Changing an antibody Fv against a DUF4160 protein

The target is a bacterial protein containing a DUF4160 domain. The sequence used, which may be only part of the full protein, is: MPVLARFYGMVVKMYLQGKEHGMAHIHVIYGECAGVIDVKTGQMLEGDLPAKALTMVREWTAANRDALLEMWETQSFRQLLPLE

Its site spans several strands, nearby loops and the start of the chain, and mixes charged and nonpolar side chains. The binder is an antibody Fv made of heavy chain (HC) and light chain (LC) variable domains, and it starts as: VH: QITLKESGPTLVKPTQTLTLTCTVSGFSLTKYDVHWIRQPPGKALEWLGVIKRNGDTNYNAAFMSRLTITKDNSKNQVVLTMNNMDPVDTATYYCARSLLLTRILIYWGQGTLVTVSS VL: DIQMTQSPSSLSASVGDRVTITCKASQDIYSDLAWYQQKPGKAPKLLIYDAGSRFTGVPDRFSGSGYGTDFTFTISSLQPEDIATYFCQQYESDSVTFGQGTKLEIK

A model of the two together, with the target as the first chain:
Amino acid sequence: MPVLARFYGMVVKMYLQGKEHGMAHIHVIYGECAGVIDVKTGQMLEGDLPAKALTMVREWTAANRDALLEMWETQSFRQLLPLE
Amino acid sequence: QITLKESGPTLVKPTQTLTLTCTVSGFSLTKYDVHWIRQPPGKALEWLGVIKRNGDTNYNAAFMSRLTITKDNSKNQVVLTMNNMDPVDTATYYCARSLLLTRILIYWGQGTLVTVSS
Amino acid sequence: DIQMTQSPSSLSASVGDRVTITCKASQDIYSDLAWYQQKPGKAPKLLIYDAGSRFTGVPDRFSGSGYGTDFTFTISSLQPEDIATYFCQQYESDSVTFGQGTKLEIK
């Protein structure tokens, strides 16, 4: 699972599409917590990320939405800038 | 407090079936996957398999012919069954919980040594 | 299966030394690599996940790096309590595999 960014103790990854069916999403690991975030809406589809981490992930996802959707469709991954 | 604890026989004769129980606390088996790993004395860790939160299993190909992992969500128990034990199967057996949605093994039981000898 | 080749198999170092352990995957695992510490008679404990992220409560002297097939684990300044065996683990595939371990001894 390629790593796209690391910031504020979080690791953001994108799953290889061939193993899943459905919408564009990212995986986030934060300490003992994890979550799956819908790229288009920023909503947590599944997980236990604390509210503060989830707020930062939503902000980062919104800032990078077009790049994330492009990488999901092409399956050609690159690192993105961390949240400031 | 998240805990896992392995229990079962410590001595098994060759050809017998091993049954080990992992009793978990502090989390729900409906939400997290539980893995079994073993370690022969002085040797590397060997992943045996996983039972996922939805009940699906995945086994190490080397053991899949004689390995079954089951669970009872309401009893907080995960059960390893391994048929046709051999002296080479002597090992410490661990159950472990992964981090949510991953295969990263963050909580481990203390392990139980199973000796296989005549 | 993805094979994990760990080196060295054992090493001896003094308190305060920098210790480096490597792990090589037989195929691309991206950053899907963890490092564990196992003290004698105890279960493994997670130190590093996703190649370079320290797990909660892990001291700063432990670090990891790498991407793809070649990974490095470092103890920047060895402490007496770091006597253990260290393992890498890949989790890119559905079938998890471990390195064979590195036994670390202090003089």

Binder residues are marked HC or LC, and unmarked residues belong to the target. Numbering runs sequentially along each chain and follows no antibody scheme. All structures and effects on binding here are computed by a model, not measured. Each design is made from the running best and compared with it, and its changes carry forward only if it ranks better.

What happens with LC Tyr30Leu + LC Asp50Lys? At the start, LC Tyr30 rests against Met1 and Pro2. LC Asp50 touches Val11, makes a backbone hydrogen bond with Arg6 and forms a salt bridge with Lys13. The design ranks far worse than the start. The model cannot place it reliably, so its contacts are unknown. A lysine facing Lys13 plausibly turns attraction into repulsion, though the other change may contribute.

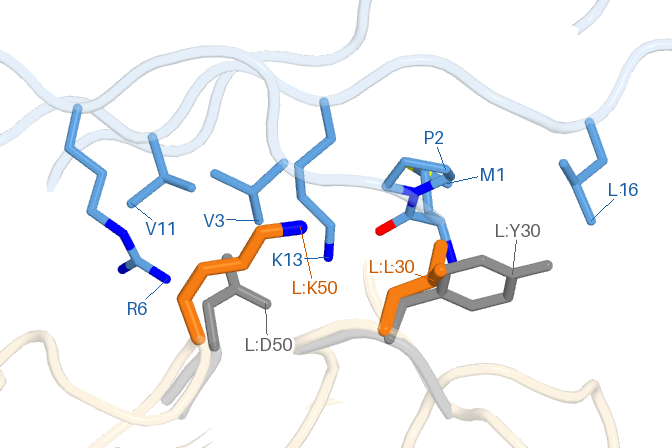
LC Tyr30Leu + LC Asp50Lys is laid onto the earlier design's pose near Met1, Pro2, Arg6, Val11 and Lys13, with old side chains gray, new ones orange and target residues blue. Dashes in these pictures mark polar contacts in a single prediction; a bond that most other predictions lack is treated as absent in the text.

How does HC Leu99Val fare? This leucine, in the third HC binding loop, lies against Ile29, Glu32 and Ala34. The design scores above the start and becomes the running best. The valine touches Glu32 and Cys33, while LC Tyr49 now meets Gly31 and hydrogen bonds to its backbone. A shorter side chain may let the neighboring LC surface settle closer to the target.

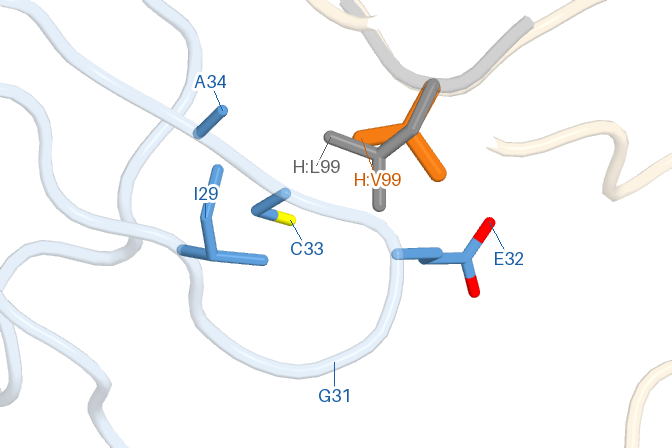
HC Leu99Val is shown with Ile29, Gly31, Glu32, Cys33 and Ala34.

What does HC Val99Met + LC Asp32Thr do? The valine contacts Glu32 and Cys33, and LC Asp32, in the first LC loop, pairs with Lys13 and hydrogen bonds to the Met1 backbone. This design scores far below the running best. The methionine reaches Ile29, Glu32 and Ala34, and the threonine simply leans on Met1. LC Glu92 picks up a hydrogen bond to Met1, but LC Tyr49 loses Gly31. Either the missing salt bridge or the renewed bulk at HC position 99 could be responsible.

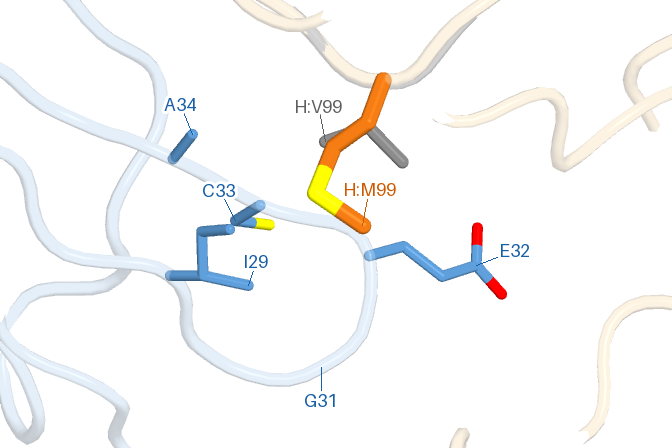
HC Val99Met appears beside Ile29, Gly31, Glu32, Cys33 and Ala34.

Where does HC Leu100Lys + LC Tyr30Leu rank? HC Leu100 sits against Gly47 and Asp48, and LC Tyr30 at this point covers Met1, Pro2 and Leu16. The pair ranks worse. The lysine keeps the same neighbors without forming a salt bridge to Asp48, and the new leucine misses Pro2. The links from LC Asp32 to Lys13 and from LC Tyr49 to Gly31 also disappear. An unpaired charge and thinner cover over the start of the target chain are both possible causes.

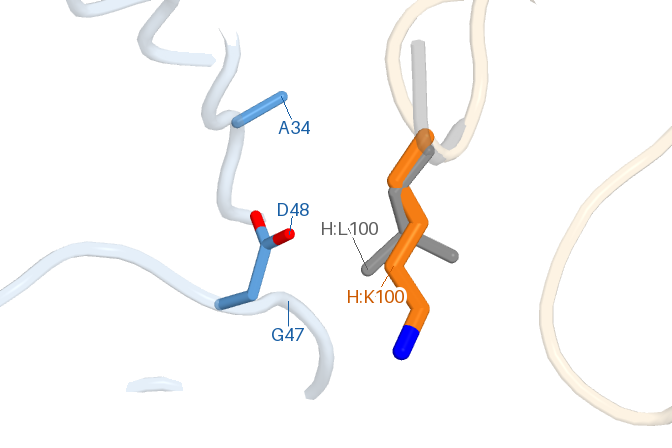
HC Leu100Lys is drawn with Ala34, Gly47 and Asp48.

What follows from HC Arg53His? The arginine, in the second HC loop, forms a salt bridge with Glu46. The design scores below the running best. Histidine only grazes Glu46, although HC Thr102 now meets Ile29 and HC Tyr107 leans on Glu32. Being shorter and mostly uncharged, histidine is probably a poorer partner for this acidic side chain.

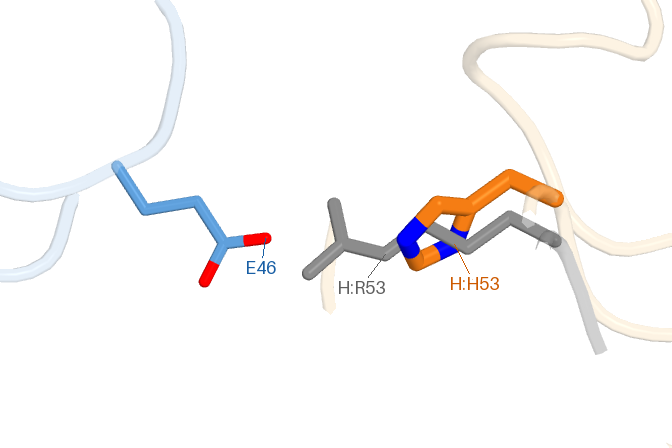
HC Arg53His is shown next to Glu46.

How does LC Asp50Gln compare? The aspartate, in the second LC loop, touches Val11 and has its salt bridge with Lys13 and backbone hydrogen bond with Arg6. The design ranks better and takes over as the running best. Glutamine keeps Arg6 and Val11, hydrogen bonds to Lys13 and lies against both Lys13 and Ile29. HC Thr102 also gains contact with Ile29. A longer, neutral side chain seems to suit this partly nonpolar patch while still giving the lysine a polar partner.

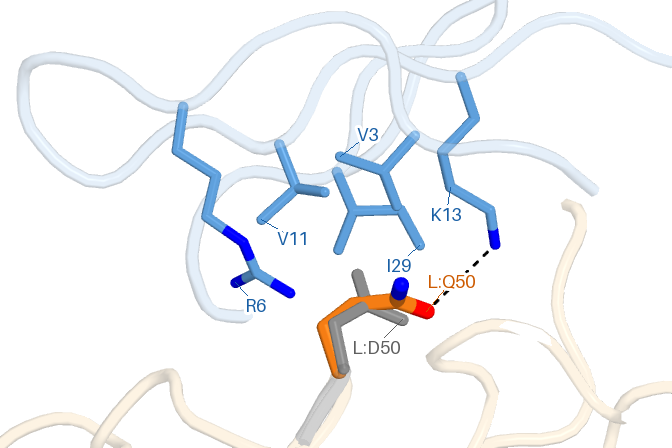
LC Asp50Gln appears with Val3, Arg6, Val11, Lys13 and Ile29.

What about LC Glu92Met? This glutamate, in the third LC loop, only brushes Met1. The result ranks worse than the running best. The methionine has the same marginal contact, so the contacts do not explain the drop.

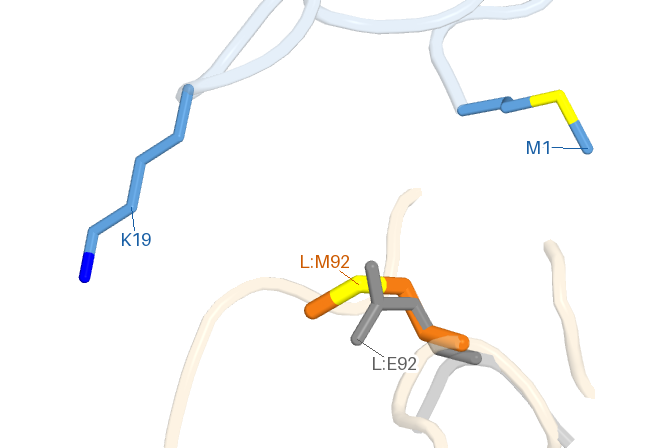
LC Glu92Met is drawn near Met1 and Lys19.

What comes of HC Arg53Ser + HC Thr102Leu? The arginine pairs with Glu46, and the threonine, in the third HC loop, rests on Ile29. Together the changes score far below the running best. Serine finds no lasting partner, while leucine stays on Ile29. HC Arg97 gains a salt bridge with Glu32, but the hydrogen bonds from HC Tyr32 to Asp48 and from LC Asp32 to Met1 are lost. Leaving Glu46 unpaired probably costs something, as with histidine, though the leucine's share is unknown.

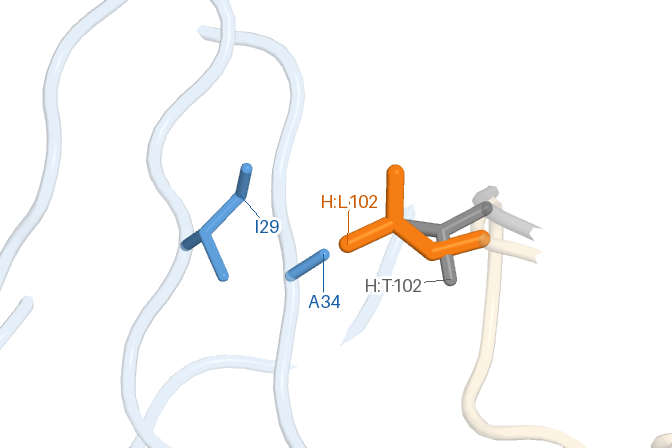
HC Thr102Leu is shown with Ile29 and Ala34.

How does HC Leu101Phe + HC Thr102Asp turn out? The leucine touches Gly35 and Glu46, and the adjacent threonine touches Ile29. The design scores above the running best, and both changes carry forward. The phenylalanine spreads across His27, Ala34, Gly35, Val36, Glu46 and Gly47, and the aspartate forms a salt bridge with Lys13. HC Val99 lets go of Cys33. Glycine and alanine leave an open surface that may suit a flat ring, and the new charge pair may also help, but neither change is tested alone.

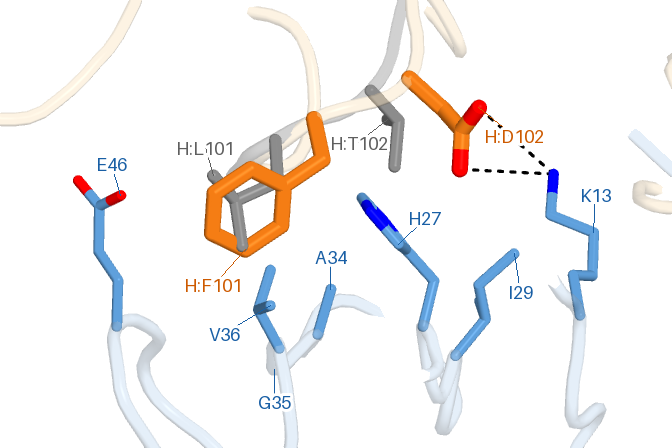
HC Leu101Phe + HC Thr102Asp appears among Lys13, His27, Ile29, Ala34, Gly35, Val36 and Glu46.

What does LC Gln50Asp, a return to the starting residue, do in this setting? The glutamine contacts Val11, Lys13 and Ile29, with a hydrogen bond to Lys13 and a backbone one with Arg6. The design ranks far worse. Aspartate restores the salt bridge but misses Ile29, while LC Tyr49 loses Gly31 and LC Tyr67 loses a hydrogen bond to the Val3 backbone. With LC Asp32 and HC Asp102 already paired with Lys13, another negative charge may crowd the spot.

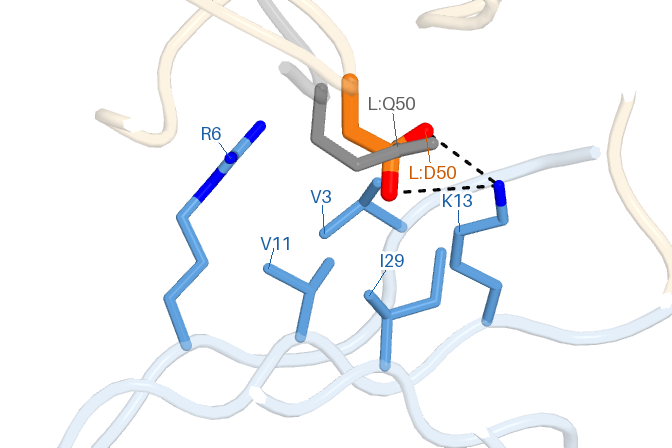
LC Gln50Asp is drawn with Val3, Arg6, Val11, Lys13 and Ile29.

Where does HC Arg103Gln + LC Ser31Ala land? The arginine, in the third HC loop, has no stable contact with the target, and the serine, in the first LC loop, just skims Val3 and Arg6. This design ranks better and becomes the running best. The glutamine likewise has no regular partner, and the alanine skims the same residues. The contacts offer no reason for the gain, and neither change can be credited alone.

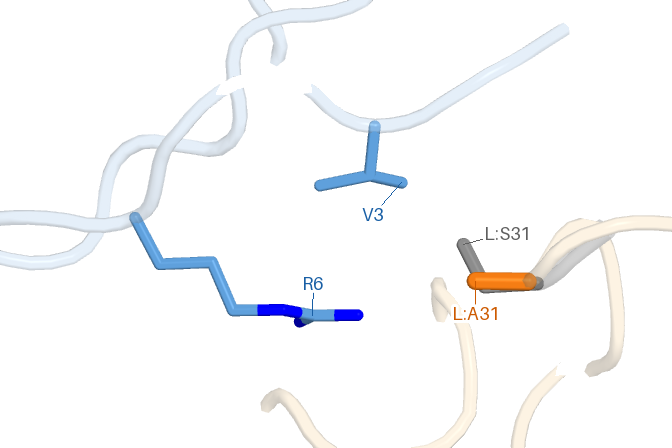
LC Ser31Ala is shown near Val3 and Arg6.

What is the effect of HC Leu100Tyr? The leucine lies against Gly47 and Asp48. The design scores below the running best. Tyrosine keeps both and adds Glu46, but LC Gln50 loses touch with Ile29. The larger side chain may shift the fit elsewhere, so extra local contact need not help the whole interface.

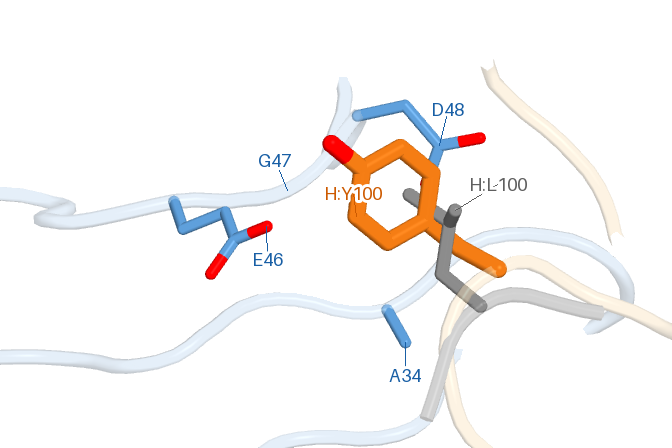
HC Leu100Tyr appears with Ala34, Glu46, Gly47 and Asp48.

How does HC Arg53Lys + LC Gln50Asp do? The arginine pairs with Glu46, and the glutamine contacts Arg6, Val11, Lys13 and Ile29. The combination ranks far worse. Lysine preserves the Glu46 salt bridge, while aspartate again pairs with Lys13 and gives up Ile29. Since LC Gln50Asp alone causes a large drop in a similar design, it could account for this one, leaving the lysine's effect uncertain.

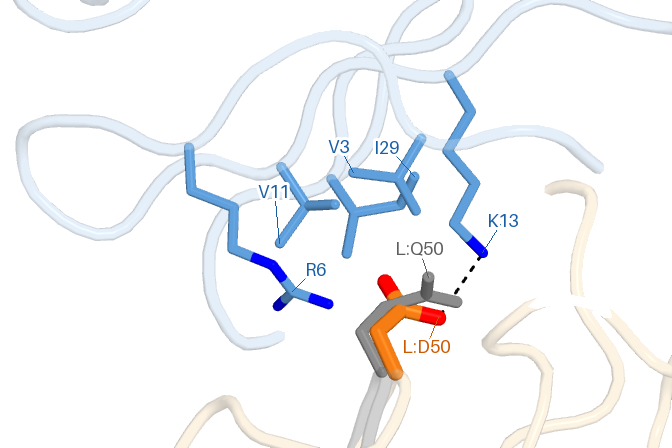
LC Gln50Asp is shown beside Val3, Arg6, Val11, Lys13 and Ile29.

What happens with LC Tyr49His? This framework tyrosine rests on Ile29 and Gly31 and hydrogen bonds to the Gly31 backbone. The design ranks worse. Histidine makes only glancing contact with either residue, probably because its smaller ring lacks the reach of tyrosine and its hydroxyl.

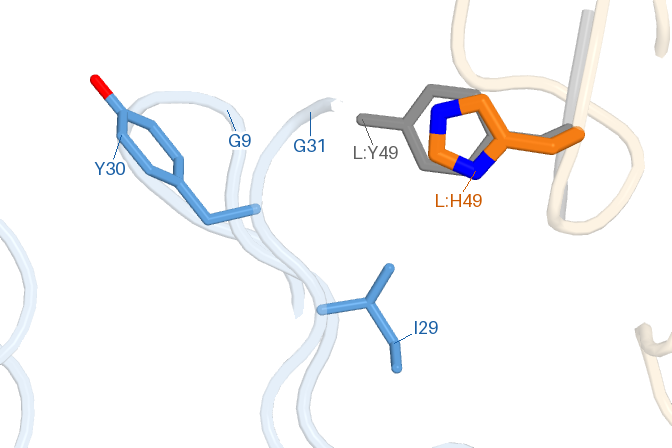
LC Tyr49His is drawn with Gly9, Ile29, Tyr30 and Gly31.

How does HC Tyr32Lys + HC Tyr107Lys compare? HC Tyr32, in the first HC loop, hydrogen bonds to Asp48, and HC Tyr107, in the third, to Glu32. The design ranks about the same, so the running best stays. HC Lys32 forms a salt bridge with Asp48, while HC Lys107 has no consistent contact. A gain and a loss may cancel, or both changes may matter little.

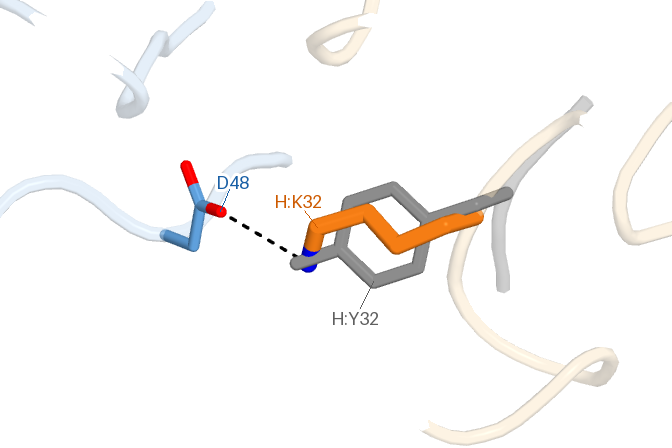
HC Tyr32Lys appears next to Asp48.

The best design overall carries HC Leu99Val + HC Leu101Phe + HC Thr102Asp + HC Arg103Gln + LC Ser31Ala + LC Asp50Gln. It ranks far better than the start, and its interface is predicted with confidence. Its sequence is: VH: QITLKESGPTLVKPTQTLTLTCTVSGFSLTKYDVHWIRQPPGKALEWLGVIKRNGDTNYNAAFMSRLTITKDNSKNQVVLTMNNMDPVDTATYYCARSVLFDQILIYWGQGTLVTVSS VL: DIQMTQSPSSLSASVGDRVTITCKASQDIYADLAWYQQKPGKAPKLLIYQAGSRFTGVPDRFSGSGYGTDFTFTISSLQPEDIATYFCQQYESDSVTFGQGTKLEIK

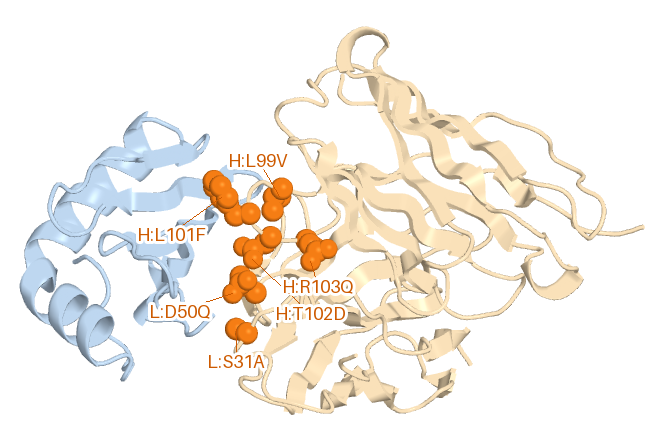
The final complex shows the target in pale blue and the binder in pale orange, with side chains that differ from the start as orange spheres.

Against this target, the predictions favor a third HC loop with a small valine at HC 99 beside Glu32 and a leucine at HC 100 over Gly47 and Asp48. They also favor, as a pair, an aromatic ring at HC 101 on the strand surface around Gly35 and an aspartate at HC 102 facing Lys13. Glu46 appears to want a long, positive partner at HC 53.

On the LC side, the predictions favor a neutral glutamine at LC 50 that reaches both Lys13 and Ile29, and a tyrosine at LC 49 that reaches the Gly31 backbone. Keeping LC Tyr30 and LC Asp32 near Met1 has support only from paired changes, as does adopting HC Gln103 and LC Ala31. The modelled results argue against a charge at LC 50, a short side chain at HC 53, tyrosine at HC 100, histidine at LC 49 and methionine at LC 92.